The target is a bacterial dihydrofolate reductase, the enzyme that reduces dihydrofolate to tetrahydrofolate. Its binding site combines hydrophobic residues, including L21, L29, F32, I51, L56 and P57, with polar and charged ones such as H24, R30, K33, E50 and K54, although these are best located in the sequence itself.

Target sequence: MQLIAIVAHDENLLIGRDGGLPWHIPEDLRHFKRVTTGYPILMGRKVFEEIGRKPLPNRRNVVLTSGHYPGIECYDAIDKALQALKEEDKVFVIGGGEIYRQLLENCTYMYVTLVEGMHDGDVFFPEYRHQLGSVWVEQAREIHEGYTFLEYKRS

The starting binder is a helical miniprotein of 68 residues: MTLKEKQLEIAKKILDGAEELGKKYKDMPLEEAIEKMDKAFIEAAKKSKNPLQVAAVYLIAIDELEKQ

Here is the predicted structure of the unmutated complex.
């Protein structure tokens, strides 16, 4: 089982603000859909609440929470979630900030959308940029107006 | 009607509108239909207090459009 982070962050590692995203990039949402469809997505309770308590279609939705949601696969510990997912080919970590902080060291690959500029917010992706060219090796780069799709592999 | 019920009503209206577009434009090239959906997403996300929910609705709507 390969654990993969997928994230959009700005030039200051910002990934969000209470209640949402500071940018509106539909091309990144389609990118997220293309990359994750057919594979499990692993998220924290806050992310699941923010998407409206409805699972995203065509993906196994797994929520890290001590609570319960009817018809939703929930685990109250990371090790329990990873054990339940051990037979999967790939599992995508989709946030939020606390979940990225706890799981990034277990990820062997990450999809990064670098959003141009700096935005106001209070949720950040873990610092990894000093590890580029050593721990994290660039695999792909696709430059667009206002954002860049990047892929990194743990060496 | 509570604030949460109002937000759910707005999200449902966005999804219904997106589904209607998908049905209306079934003979349209997919790229053109996606372009219309992208514009609708941007406008809805700008007006919403919960743009992540709008993004989730958009993903569902794009999925329905691509099934055509």
């Amino acid at each position: 089982m390969q654990l993969i982070a997928i994230v959009a962050h700005d030039e200051n590692l910002l990934i969000g603000r209470d209640g949402g995203l500071p940018w509106h990039i539909p091309e990144d949402l389609r990118h997220f859909k293309r990359v994750t469809t057919g594979y499990p997505i692993l998220m924290g309770r806050k992310v699941f609440e923010e998407i409206g308590r409805k699972p995203l279609p065509n993906r196994r939705n797994v929520v890290l929470t001590s609570g319960h949601y009817p018809g939703i696969e929930c685990y109250d510990a990371i090790d329990k979630a990873l054990q339940a997912l051990k037979e999967e080919d790939k599992v995508f970590v989709i946030g939020g900030g606390e979940i990225y902080r706890q799981l990034l060291e277990n990820c062997t690959y990450m999809y990064v959308t670098l959003v141009e500029g700096m935005h106001d917010g209070d949720v950040f992706f873990p610092e990894y940029r000093h590890q580029l060219g050593s721990v994290w090796v660039e695999q792909a780069r696709e430059i667009h107006e206002g954002y860049t799709f990047l892929e990194y592999k743990r060496s | 009607m509570t604030l949460k019920e109002k937000q759910l009503e707005i999200a449902k209206k966005i999804l219904d509108g997106a589904e209607e577009l998908g049905k209306k434009y079934k003979d349209m090239p997919l790229e053109e239909a996606i372009e219309k959906m992208d514009k609708a997403f941007i406008e809805a996300a700008k007006k919403s207090k919960n743009p992540l929910q709008v993004a989730a609705v958009y993903l569902i709507a794009i999925d329905e459009l691509e099934k055509q």

Binder helix 2 lies against the target stretch from H24 to R30, while helix 3 covers the hydrophobic residues and reaches target K33. All structures and binding outcomes described here are predicted by computation, and none is measured in the laboratory.

Trial 1 introduces E66Q in binder helix 3, where the glutamate forms a salt bridge with target K33. The variant's affinity is estimated to be lower than that of the starting design, which remains the running best. The variant cannot be placed reliably on the target. Glutamine lacks the glutamate's charge, but without a dependable structure the cause of the decline is unresolved.

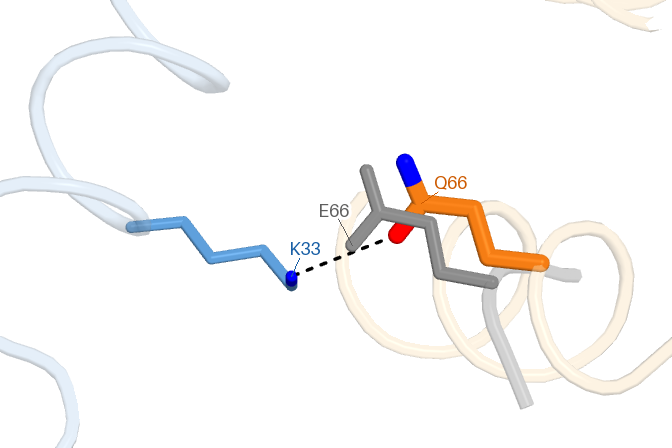
E66Q is shown beside target K33, with the old side chain in gray, the new one in orange and the target residue in blue. The close-ups each come from a single predicted structure, whose polar contacts are dashed; some don't hold up in repeat predictions, and the text doesn't count them.

Trial 2 makes Q53L in helix 3, where the glutamine rests against target G52 and shares a backbone hydrogen bond with target E50. With this substitution, binding is likely to be better, and Q53L is carried forward. The backbone bond persists, and binder L15 now meets target K54. Leucine adds no steady contact of its own, so the benefit may come from a small adjustment in how the helices sit.

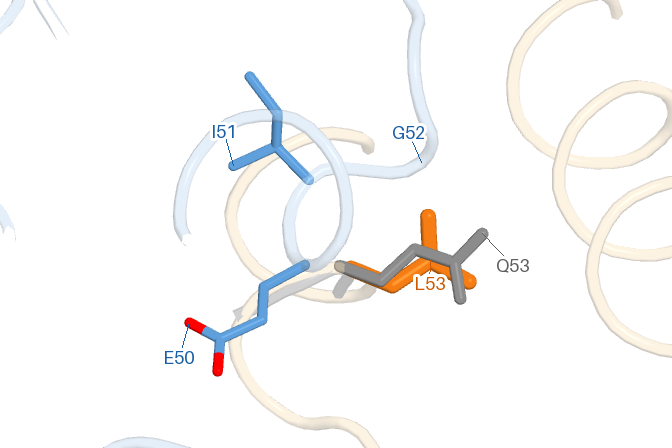
Q53L is shown with target E50, I51 and G52.

Trial 3 combines L8W, I34W, D38Q and Y58V. Binder L8 touches target R53, and the other three converge on target R30: I34 through packing, D38 through a salt bridge and Y58 through packing and a hydrogen bond. Once these changes are made, the predicted interaction is severely undermined, and the set is dropped. No trustworthy bound arrangement emerges. Disturbing several partners of R30 at once is a plausible cause, though no single substitution can be blamed.

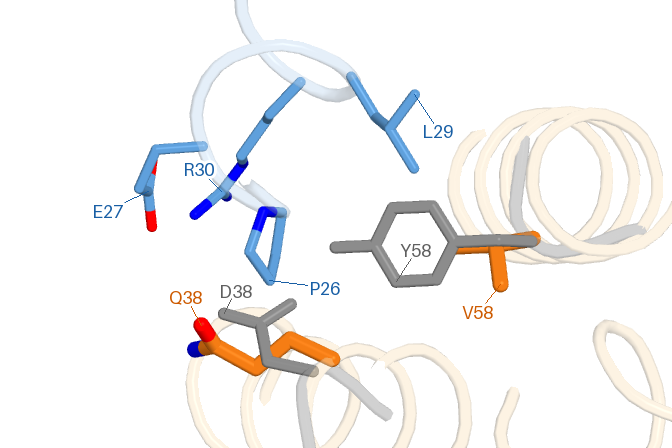
Y58V and D38Q are shown with target P26, E27, L29 and R30.

Trial 4 tests K12E, E19K, M37F and L53R. Of the original residues, only L53 engages the target steadily, through its backbone bond to E50. Affinity is estimated to be lower than that of the running best, which is retained. Binder R53 keeps the bond, binder E12 and A11 reach target K54, and the new K19 and F37 form no lasting contacts. These contacts do not explain the decline.

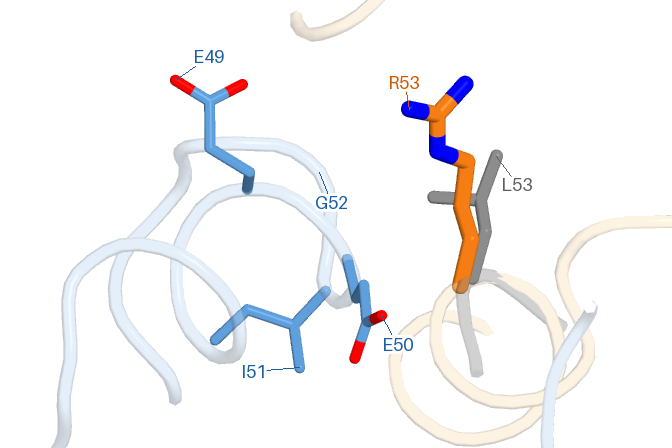
L53R is shown with target E49, E50, I51 and G52.

Trial 5 makes A55Y in helix 3, where the alanine sits against target L29. With tyrosine here, binding is likely to be poorer, so alanine stays. The tyrosine contacts target L21 and L29 and forms hydrogen bonds to target H24 and the backbone of W23. Accommodating a large, rigid ring and stripping water from its hydroxyl may cost more than these interactions return.

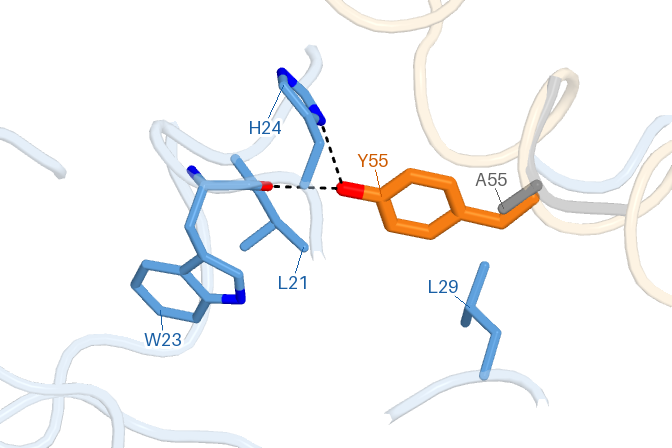
A55Y is shown with target L21, W23, H24 and L29.

Trial 6 introduces L52M near the start of helix 3, where the leucine touches target G20, L21 and E50. Once it is made, the modelled interaction is strengthened, and the variant becomes the running best. Methionine retains only the contact with E50, so the gain does not come from additional partners. Its flexible, unbranched chain may fit between the target's side chains with less strain.

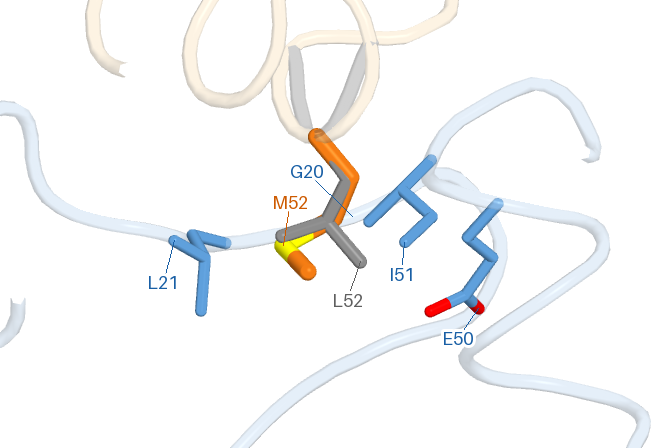
L52M is shown with target G20, L21, E50 and I51.

Trial 7 combines D16E, A45T, K49Q and N50T. Binder D16 forms a salt bridge with target K54, A45 lies against target H24, and the loop residues K49 and N50 graze target G19 and E50, respectively. The estimated affinity is far below that of the running best, and none is kept. Binder T45 adds a hydrogen bond to H24, but E16 and T50 have no steady partners, and binder L15 loses a backbone hydrogen bond with K54. The loosened hold on target K54 may contribute.

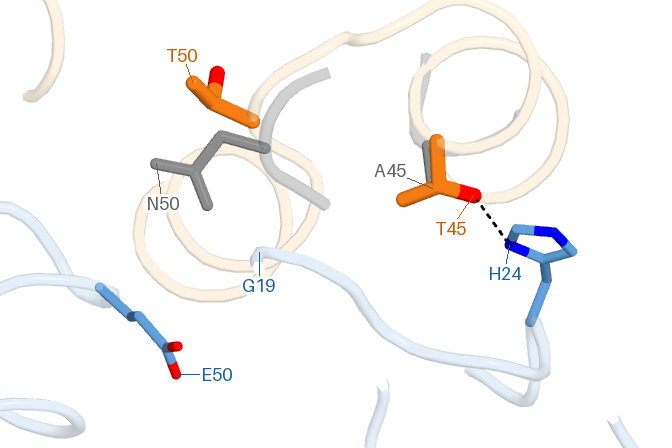
A45T and N50T are shown with target G19, H24 and E50.

Trial 8 brings together I42E, A44I, N50S and A55I. Beforehand, binder I42 touches target P26, A44 has no steady target partner, N50 brushes target E50, and A55 meets target L29. With all four in place, binding is likely to be better, and all are carried forward. Binder I55 reaches target F32, S50 forms a hydrogen bond with target E50, and E42 lies against target H24, while I44 stays off the interface. Helix 1 contacts also shift, with binder L8 and K12 replacing L15 at target G52. Deeper hydrophobic packing and the new hydrogen bond are both plausible contributors, but their effects cannot be separated.

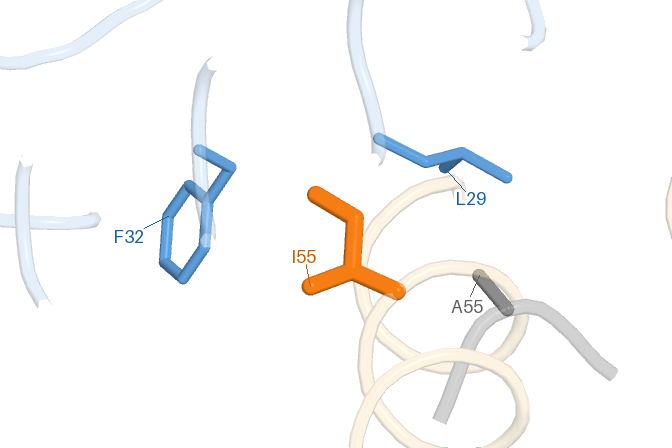
A55I is shown with target L29 and F32.

Trial 9 pairs L15N in helix 1 with I62M in helix 3. The leucine rests on target I51 and K54, and the isoleucine on target K33. Once both are replaced, the predicted interaction is undermined, and the pair is discarded. Binder M62 still touches K33, whereas N15 exchanges the leucine's packing for a hydrogen bond to the backbone of target I51. Binder K12 and E42 also lose contacts. The polar bond may be poor compensation for lost nonpolar packing.

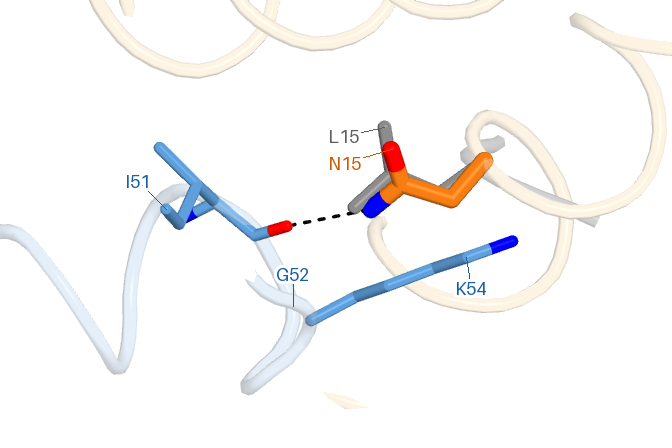
L15N is shown with target I51, G52 and K54.

Trial 10 makes L15W and L53F, replacing the leucine on target I51 and K54 and another that only skims target E50 and I51. Affinity is estimated to be much lower than that of the running best, so both leucines remain. Binder W15 keeps both partners and adds a hydrogen bond to the backbone of target I51, which F53 also contacts. Two large rings beside the same target residue may crowd this edge of the site, although the contacts alone do not account for so large a loss.

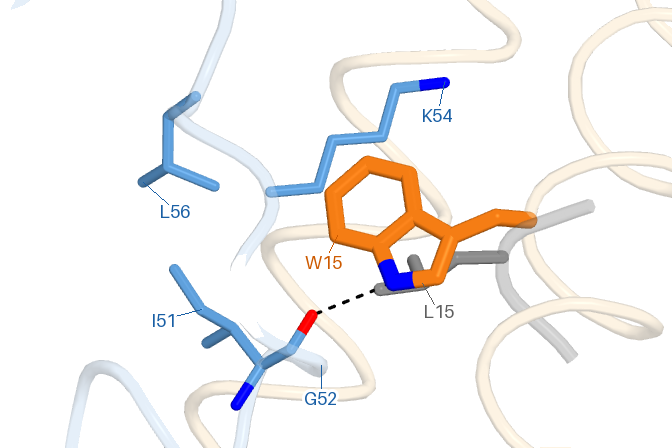
L15W is shown with target I51, G52, K54 and L56.

Trial 11 combines F41L in helix 2 with A61I in helix 3. The phenylalanine touches target L29, and the alanine has no steady target contact. If both are substituted, binding is likely to be better, and this variant becomes the running best. Binder L41 only brushes target H24 and L29, and I61 remains off the interface. Direct contacts therefore do not explain the gain, which might reflect improved packing between the binder's own helices.

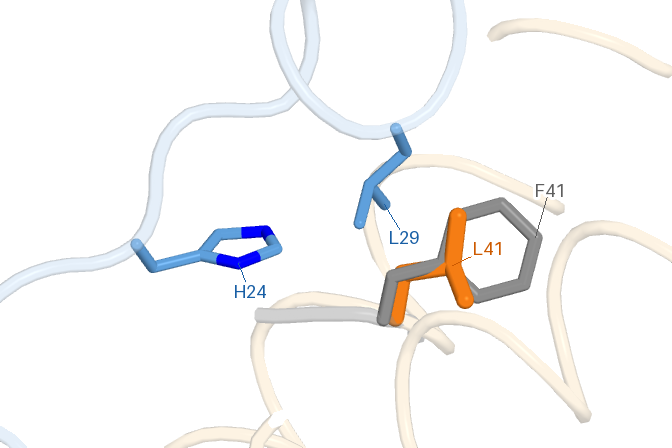
F41L is shown with target H24 and L29.

Trial 12 tests A11H and L59W. Binder A11 lightly touches target E50 and G52, while L59 nestles among target F32, K33, L56, P57 and R59. With these changes, the computed interaction is greatly weakened, and neither is kept. Tryptophan has the same partners as leucine, and binder H11 gains a hydrogen bond to the backbone of target E50. The indole may be too bulky for this pocket, though the histidine could share responsibility.

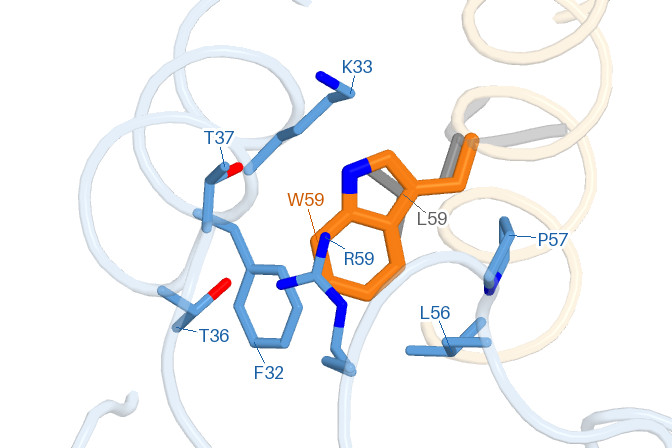
L59W is shown with target F32, K33, T36, T37, L56, P57 and R59.

Trial 13 makes L59G alone, at the leucine in that same pocket beside target F32, L56 and P57. The variant's estimated affinity is far lower than that of the running best, and leucine is retained. Glycine makes only glancing contact with P57, and new bonds from binder S48 to target G20 and binder D63 to target K33 do not compensate. The likely cost is an emptied hydrophobic pocket, perhaps compounded by glycine's tendency to destabilize helices.

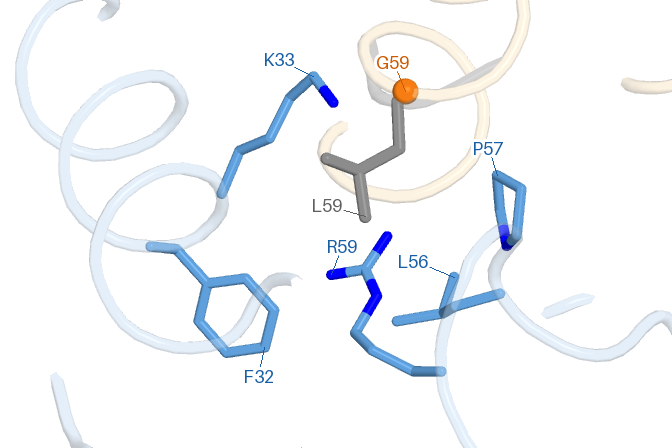
L59G is shown with target F32, K33, L56, P57 and R59.

Trial 14 introduces E66Y at the glutamate that pairs with target K33. With tyrosine here, binding is likely to be comparable, and the running best is unchanged. The tyrosine has no steady target contact, which suggests that the salt bridge contributes little net energy, as is common for charge pairs exposed to water.

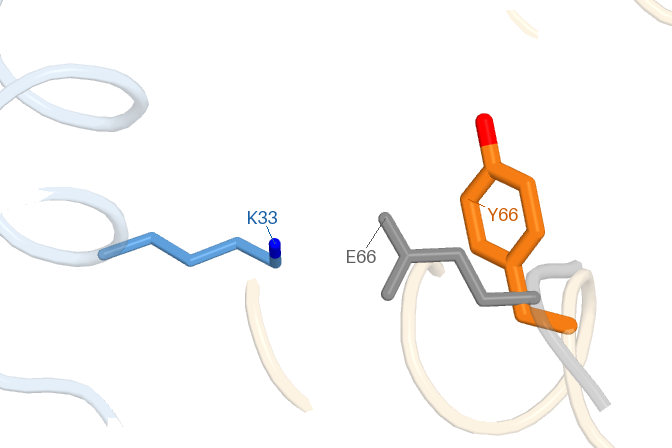
E66Y is shown with target K33.

Trial 15 makes I55F, where the isoleucine lies against target L29 and F32. Once it is made, the predicted interaction is undermined, so isoleucine stays. The ring keeps both partners and adds target D28, but binder L59 loses target F32 and R59, and binder I60 loses target P57. An aromatic group here may lever helix 3 away from the neighbouring pocket, in keeping with the earlier decline for tyrosine.

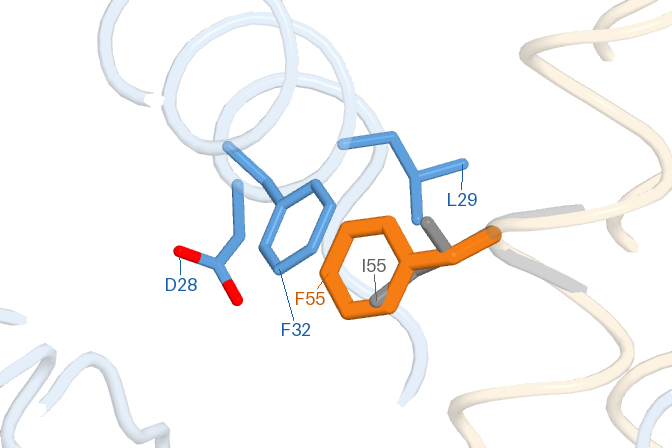
I55F is shown with target D28, L29 and F32.

Trial 16 tests E66D, shortening the acidic side chain that bridges to target K33. Affinity is estimated to be close to that of the running best, which keeps its glutamate. Aspartate scarcely reaches the lysine, again suggesting that the bridge is dispensable. Loss of that bridge is thus unlikely by itself to explain the earlier result for E66Q.

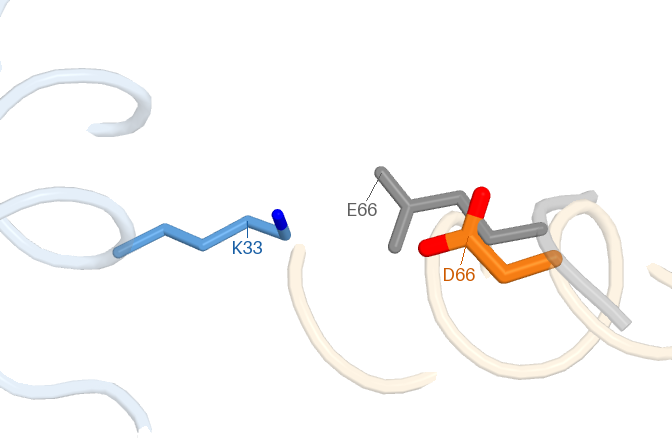
E66D is shown with target K33.

Trial 17 pairs P51I with L59A. The proline begins helix 3 against target L21, and the leucine fills the pocket beside target F32, L56 and P57. If both are replaced, binding is likely to be much poorer, and the pair is dropped. The new isoleucine still touches L21, but alanine reaches only P57, with which binder I60 loses contact. An underfilled pocket is the probable cause, as with glycine, although an effect of removing the proline cannot be excluded.

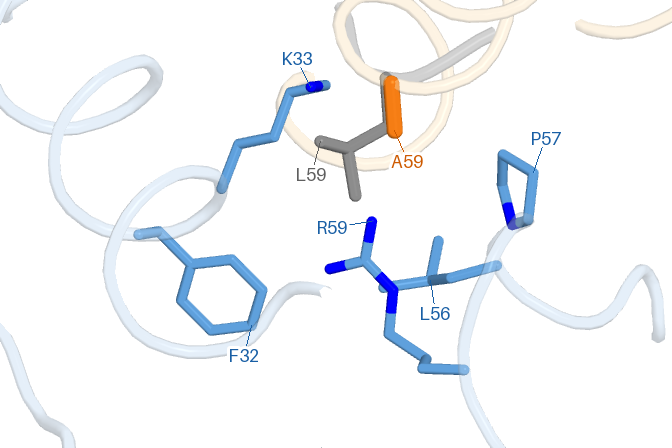
L59A is shown with target F32, K33, L56, P57 and R59.

Trial 18 combines I14G, E42I, S50N and I62M. Binder I14 has no steady target partner, E42 touches target H24, S50 forms a hydrogen bond with target E50, and I62 rests on target K33. Once these changes are made, the modelled interaction is weakened, and the running best stands. Positions 42 and 62 keep their partners, but asparagine touches E50 without the hydrogen bond, and binder L15 loses target I51. The missing bond or a helix 1 loosened by glycine could each contribute.

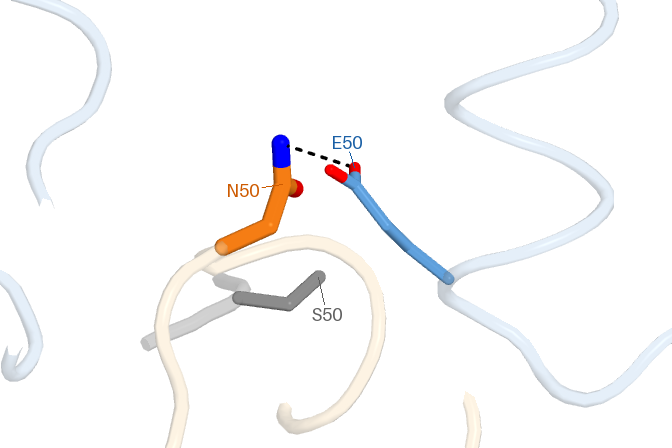
S50N is shown with target E50.

The best design overall is the variant from trial 11, which carries F41L, I42E, A44I, N50S, L52M, Q53L, A55I and A61I. It is predicted to bind far better than the starting design, and its interface is modelled with confidence.

Final sequence: MTLKEKQLEIAKKILDGAEELGKKYKDMPLEEAIEKMDKALEEIAKKSKSPMLVIAVYLIIIDELEKQ

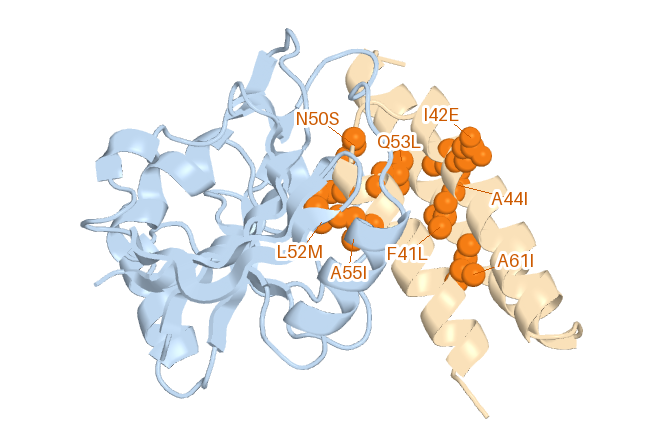
The final complex is shown with the target in pale blue, the binder in pale orange and the side chains that differ from the start as orange spheres.

Against this target, the predictions favor medium-sized aliphatic side chains along binder helix 3. The clearest case is leucine at position 59, seated among target F32, L56 and P57: glycine there is very costly, as are the paired substitutions containing alanine or tryptophan. Position 55 accommodates isoleucine against target L29 and F32, whereas tyrosine and phenylalanine are disfavored. Methionine at 52 and leucine at 53 each improve predicted binding on their own, while leucine at 41 and isoleucine at 61 are supported only as a pair.

Around this core, the favored design keeps binder L15 against target I51 and K54, an acidic D38 and an aromatic Y58 at target R30, and a small hydrogen-bonding serine at position 50 beside target E50. The evidence for these preferences comes from combined substitutions and is less certain. The salt bridge from binder position 66 to target K33 appears optional, although glutamine there fares poorly. The predictions argue against emptying the hydrophobic pocket, crowding it with large rings or removing the partners of target R30 together, and they repeatedly show that added contacts need not mean stronger computed binding.